Edits to a minibinder against an OmpR/PhoB-type domain

The target is an OmpR/PhoB-type domain-containing protein.

Target sequence: MARIRAVARRPSAMVTPSLRLGHLEFDFESLQAQVEGQPLPLPRRQVLVLQALAMRQGRTVTRSALEAAVYGFDDEIQSNALDAHISKLRKALQQAGAGVEIHVIRGVGYLLAEA

Starting binder sequence: PPETAEEFIARITRLGERAAREFLRLSPGPATEEQERLVLFVALPRAFEENGPEFRRRFPGQQ

A model of the two together, with the target as the first chain:
């Protein structure tokens, strides 16, 4: 694992390993979310949704892109499981006062932006 | 001859790069160079973590 982790961290020119949006801070390396410095614990599937949206914050991420990011090609996909994860993530962000919103772009996908 | 540890690492690197390109292809609109690098930064470690059990099975003692 140390050799594999070293290869995976090779890019020394990584510009931003984290996102700050509203009061939310998300660390792409550790997969930790914080709101105003307080940890926001999230189940794994919700973390993966947040990661995918945060990588393209301000831009629509299609449903297919989210499914690929959250479940990969080898996982079984349940037709409405993603919607439940997004709904729970949206609620958790709102309850924590994160200052961000997940907008539904009907028929296309989802978008993370400052509230 | 069987795949070496180095060849395994190279193959998984290519899988991660493919996953990054696919995510960008499925996400409409132009991506900045920063966003492209970020997607790769995320995709590579995930590819290695997903293939970690196979690596440990095939190359025991390498950590």
């Amino acid at each position: 694992m140390a050799r594999i982790r070293a290869v995976a961290r090779r890019p020394s020119a990584m510009v931003t390993p984290s996102l700050r949006l509203g009061h939310l801070e998300f660390d792409f390396e550790s997969l930790q979310a914080q709101v105003e410095g307080q940890p926001l614990p999230l189940p794994r599937r919700q973390v993966l949704v947040l990661q995918a949206l945060a990588m393209r914050q301000g831009r629509t991420v299609t449903r297919s892109a989210l499914e690929a990011a959250v479940y990969g090609f080898d996982d079984e996909i349940q037709s409405n499981a993603l919607d439940a994860h997004i709904s729970k993530l949206r609620k958790a962000l709102q309850q924590a006062g994160a200052g961000v919103e997940i907008h539904v772009i009907r028929g296309v996908g989802y978008l993370l932006a400052e509230a | 001859p069987p795949e070496t540890a180095e060849e395994f690492i190279a193959r998984i690197t290519r899988l991660g790069e493919r996953a990054a390109r696919e995510f960008l292809r499925l996400s409409p609109g132009p991506a900045t160079e920063e966003q492209e690098r970020l997607v790769l930064f995320v995709a590579l470690p995930r590819a290695f973590e997903e293939n970690g059990p196979e690596f440990r099975r095939r190359f025991p003692g390498q950590q």

All structures and outcomes described here were predicted by computation, and none was measured.

Trial 1. Gly29→Ala/Glu34→Phe was predicted to bind worse than the starting design. The binder's loop residue Gly29 had hydrogen-bonded through its backbone to target Arg56, while Glu34, in helix 2, had no consistent partner. The variant could not be placed reliably. The loop may need glycine's flexibility, but the two edits were not separated.

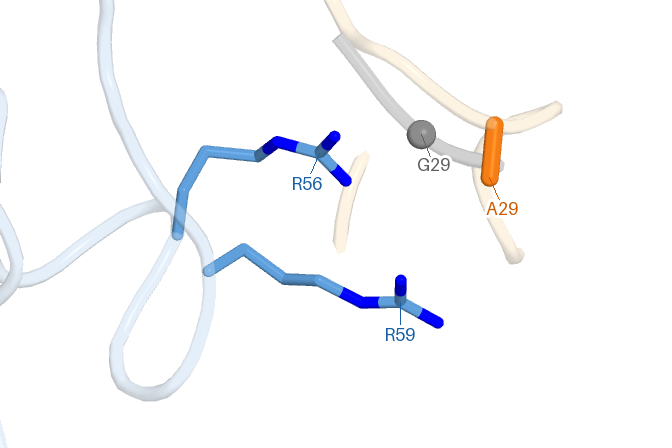
Gly29→Ala overlaid on the earlier pose, with the old residue gray, the new one orange and target Arg56 and Arg59 blue. Dashes in these pictures mark polar contacts in a single prediction; the description keeps to bonds found in a majority of the models.

Trial 2. Leu26→Gln/Gln35→Trp gave a predicted loss. In binder helix 1, Leu26 had rested against target Ser64 and Ala65, its backbone bonded to Thr62; in helix 2, Gln35 had hydrogen-bonded to target Arg56. No convincing binding mode remained. Tryptophan may have been too bulky to replace that amide, though either edit could be responsible.

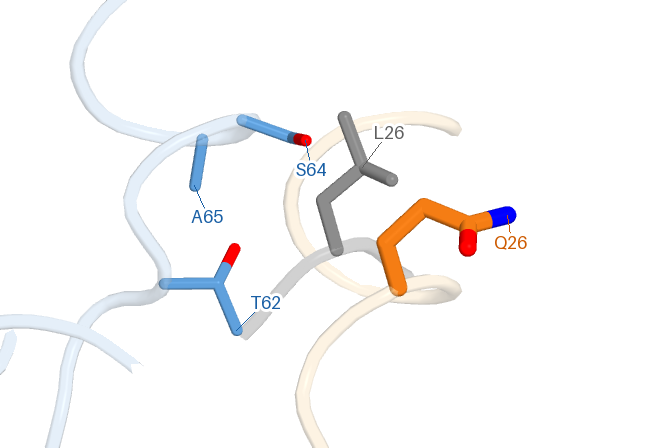
Leu26→Gln on the earlier pose, beside target Thr62, Ser64 and Ala65.

Trial 3. Phe48→Met left predicted binding about the same and was not kept. In binder helix 2, the ring had touched target Ile4 and Val7. Methionine reached only Ile4, while binder Pro28 picked up target Thr60. An aromatic ring seemed dispensable here.

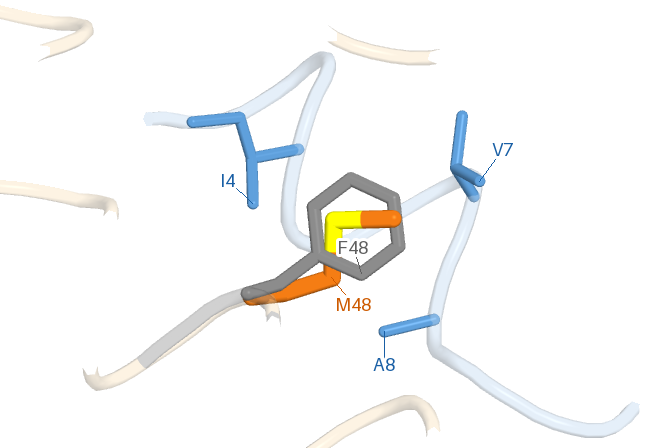
Phe48→Met with target Ile4, Val7 and Ala8.

Trial 4. Phe55→Tyr made little difference to predicted affinity and was set aside. This helix 2 residue lost its packing against target Ile4, and binder Pro28 again met target Thr60. The lost hydrophobic contact probably contributed little.

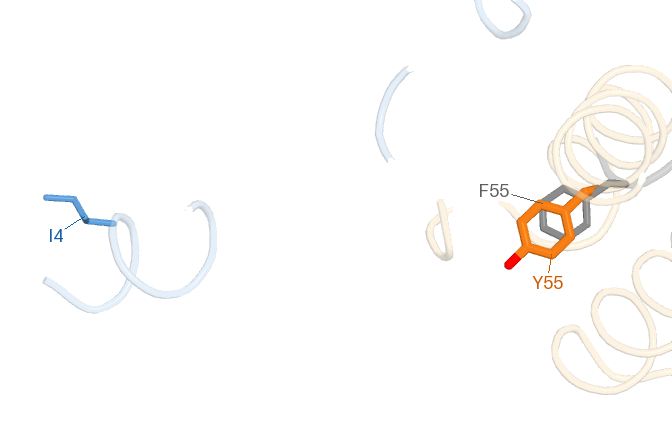
Phe55→Tyr near target Ile4.

Trial 5. With Phe23→Leu/Gln62→Met, the modelled interaction got weaker. Binder Phe23 had reached from helix 1 into a largely hydrophobic patch of target Ala52, Met55, Arg56, Val61, Ala65 and Ala69, whereas Gln62, in the binder's tail, only grazed target Met1. The variant's placement was uncertain. Leucine underfilling the patch seems the likelier cause, although that edit was not tested alone.

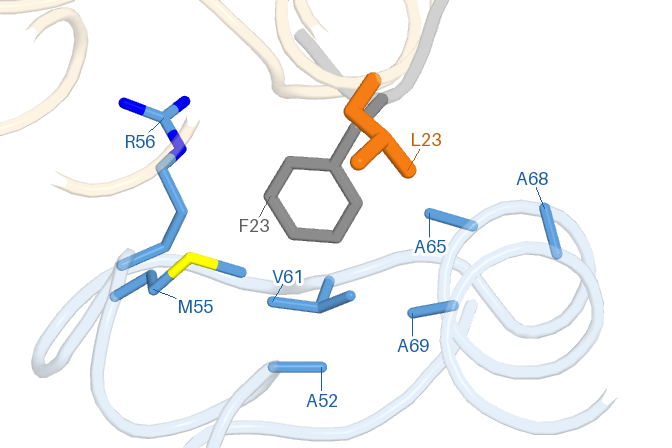
Phe23→Leu on the earlier pose, among target Ala52, Met55, Arg56 and Val61.

Trial 6. Arg37→Ile was expected to reduce affinity. This arginine in binder helix 2 had no persistent target contact, and the variant gave no dependable complex, so the contacts did not explain the loss.

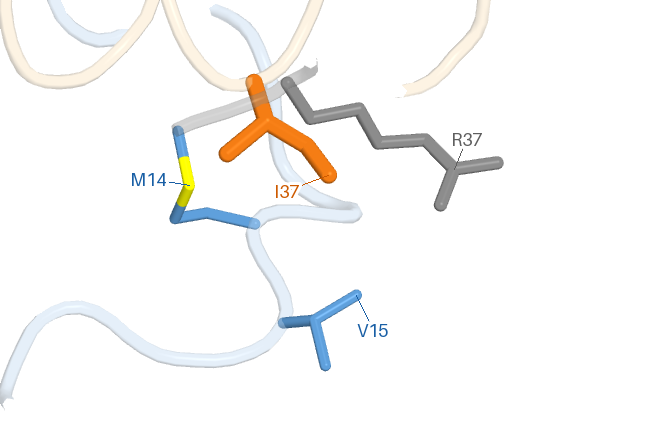
Arg37→Ile on the earlier pose, near target Met14 and Val15.

Trial 7. Glu34→Tyr was predicted to bind about as well, leaving the starting design as the current lead. Unlike glutamate, the tyrosine lay against target Met14. Binder Leu38 also gained Met14, and binder Pro28 gained target Thr60, but the extra packing brought no evident benefit. Tolerance of a ring here hinted that Gly29→Ala had been the costly edit in trial 1.

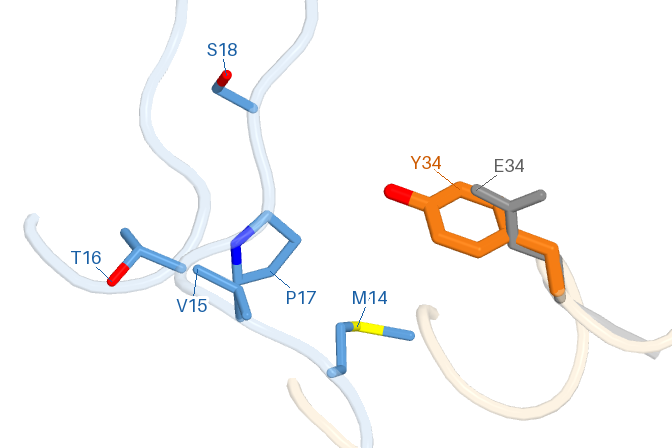
Glu34→Tyr beside target Met14 through Ser18.

Trial 8. Predicted binding was weaker with Val42→Leu. The valine, in binder helix 2, had nestled among target Phe28, Gln51 and Met55, and with leucine the binder found no well-defined position. Both are hydrophobic, so the site probably lacks room for the longer, differently branched side chain.

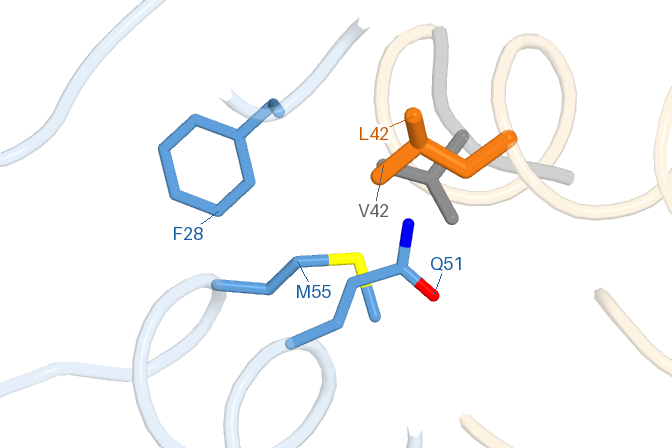
Val42→Leu with target Phe28, Gln51 and Met55.

Trial 9. Arg46→Tyr brought a predicted loss. From binder helix 2, arginine had hydrogen-bonded to the backbone of target Ala69; the variant's contacts could not be assigned with confidence. A rigid phenol presumably could not reach that carbonyl as arginine's long, flexible side chain did.

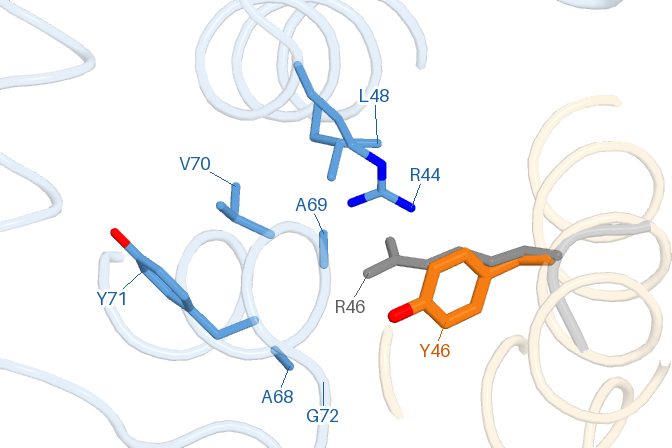
Arg46→Tyr on the earlier pose, near target Ala68 through Gly72.

Trial 10. Phe23→Ala/Ala31→Val was predicted to bind worse. The binder lost the ring that had covered the target patch around Met55 and Val61, and no reliable arrangement emerged. Since Ala31, in the binder's loop, had merely brushed target Arg56, suspicion again fell on position 23, without proof.

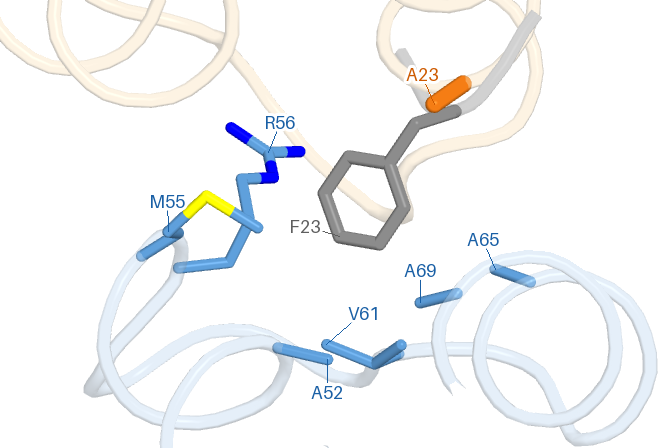
Phe23→Ala on the earlier pose, facing target Ala52, Met55, Arg56 and Val61.

Trial 11. Val39→Thr/Arg46→Trp weakened the modelled interaction. In binder helix 2, Val39 had touched target Met55, and Arg46 had bonded to target Ala69; the new interface was too uncertain to read. A hydroxyl beside methionine could be unfavorable, though trial 9 suggested that losing the arginine might suffice.

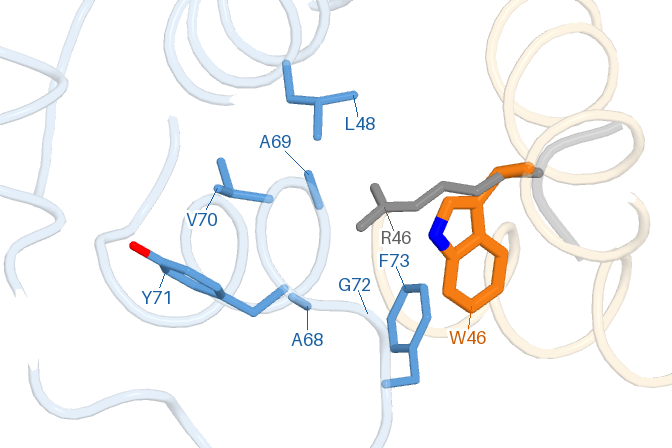
Arg46→Trp near target Leu48 and Ala68 through Phe73.

Trial 12. Leu15→Arg/Pro45→Lys produced a large predicted gain and became the current lead. Position 15, in binder helix 1, had no stable target contact before or after. In helix 2, Pro45 had touched target Ala8, whereas lysine lay along target Glu29 and hydrogen-bonded to its backbone. The binder shifted: its Ser27 gained a hydrogen bond to target Arg56, its Gln35 leaned on Arg56 and bonded to the backbone of target Gln57, and its Leu38 left target Met55. Lysine plausibly helped by supplying a donor and relieving the helix of a proline, but neither edit was isolated.

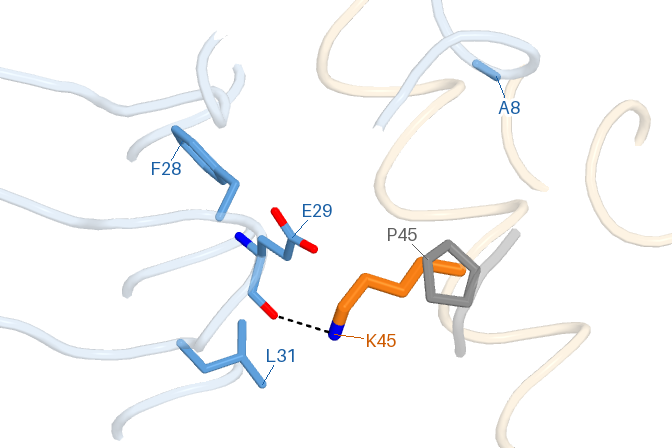
Pro45→Lys with target Ala8, Phe28, Glu29 and Leu31.

Trial 13. Arg21→His/Pro30→Gly was expected to reduce affinity relative to the current lead. Position 21, in binder helix 1, lost a marginal contact with target Met1. In the loop, glycine kept proline's backbone bond to target Arg56 but not its packing on Arg59. The binder moved, and its Ser27, Gly29 and Gln35 lost hydrogen bonds to Arg56. Proline's rigidity may have organized that network, although the histidine could share the blame.

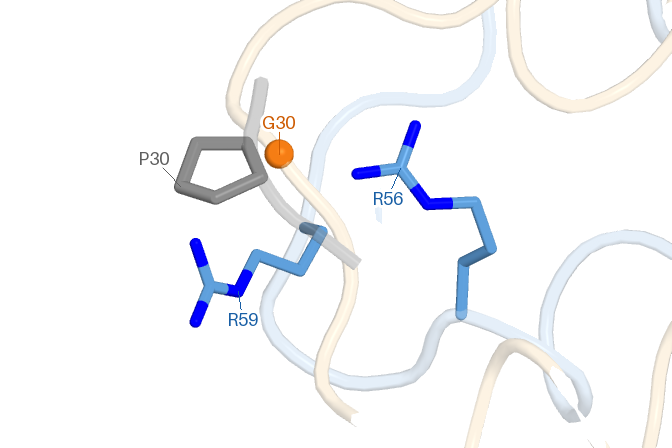
Pro30→Gly beside target Arg56 and Arg59.

Trial 14. Leu26→Gly was predicted to bind better and was carried forward as the current lead. Glycine gave up the packing on target Ser64 and Ala65, kept the bond to Thr62 and added a backbone-to-backbone bond with it. Binder Ser27 gained packing on target Arg56 and a bond to the Thr60 backbone, and binder Glu34 reached target Met14. Meanwhile, binder Phe23 left target Ala65, and binder Gln35 lost the contacts acquired in trial 12. Removing the side chain apparently let the backbones pair more closely.

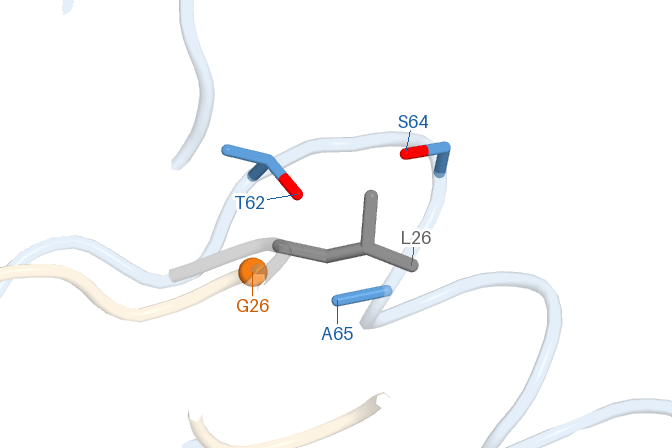
Leu26→Gly with target Thr62, Ser64 and Ala65.

Trial 15. Glu36→Arg left predicted affinity essentially unchanged and was not adopted. Neither side chain engaged the target consistently from helix 2, which may explain why the charge reversal was tolerated. Elsewhere, binder Glu6 formed a salt bridge with target Arg3, while binder Glu34 slipped off target Met14.

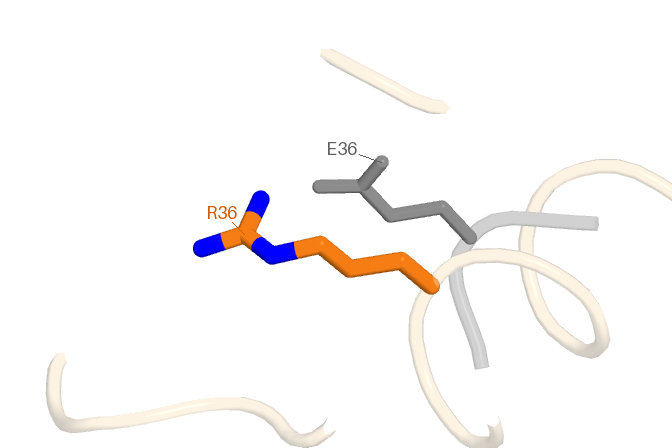
Glu36→Arg, with no target residue near enough to draw.

Trial 16. With Gly26→Asn, predicted binding was weaker, so glycine stayed. Asparagine retained the bonds to target Thr62 and touched Ala65. Binder Phe23 also regained Ala65, and binder Arg46 added contacts with target Ala68 and Ala69. However, binder Ser27 lost its bond to target Thr60, and binder Glu34 left target Met14. A side chain here may keep the adjoining loop from seating closely.

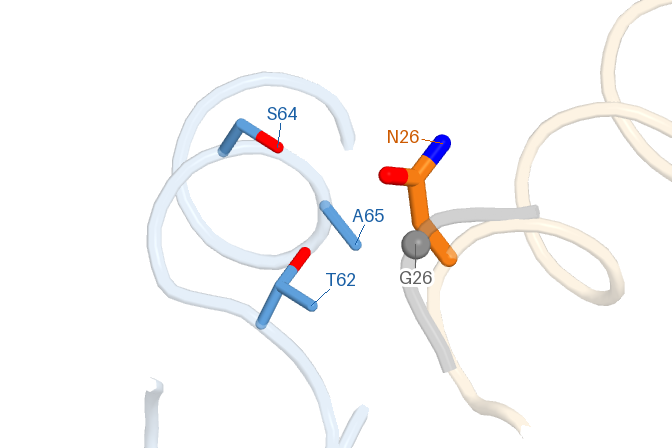
Gly26→Asn with target Thr62, Ser64 and Ala65.

The best design was that of trial 14, carrying Leu15→Arg/Leu26→Gly/Pro45→Lys. It was predicted to bind far better than the start, with a confidently modelled interface.

Final binder sequence: PPETAEEFIARITRRGERAAREFLRGSPGPATEEQERLVLFVALKRAFEENGPEFRRRFPGQQ

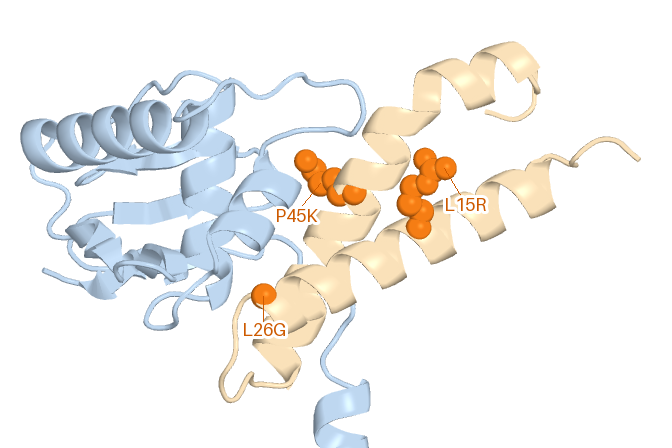
The final complex, with the target pale blue, the binder pale orange and the changed side chains as orange spheres.

The predictions favor a binder that covers the target's hydrophobic surface around Phe28, Met55 and Val61, using a large ring at binder position 23, a compact valine at 42 and nonpolar Leu38 and Val39, with Phe41 extending toward target Pro17. Around that core they favor hydrogen bonds. Binder Gly26 and Ser27 pair with target Thr62 and Thr60, while binder Ser27, Gly29, Pro30 and Gln35 hold target Arg56. Long, basic donors suit binder positions 37, 45 and 46, which in the final model reached the target backbone at Val7, Glu29 and Ala69–Val70, respectively.

The predictions argue against leucine or asparagine at binder position 26, a longer side chain at 42, isoleucine at 37 and aromatic rings at 46. Less certainly, because those edits came in pairs, they also discourage shrinking Phe23 or altering Gly29 and Pro30.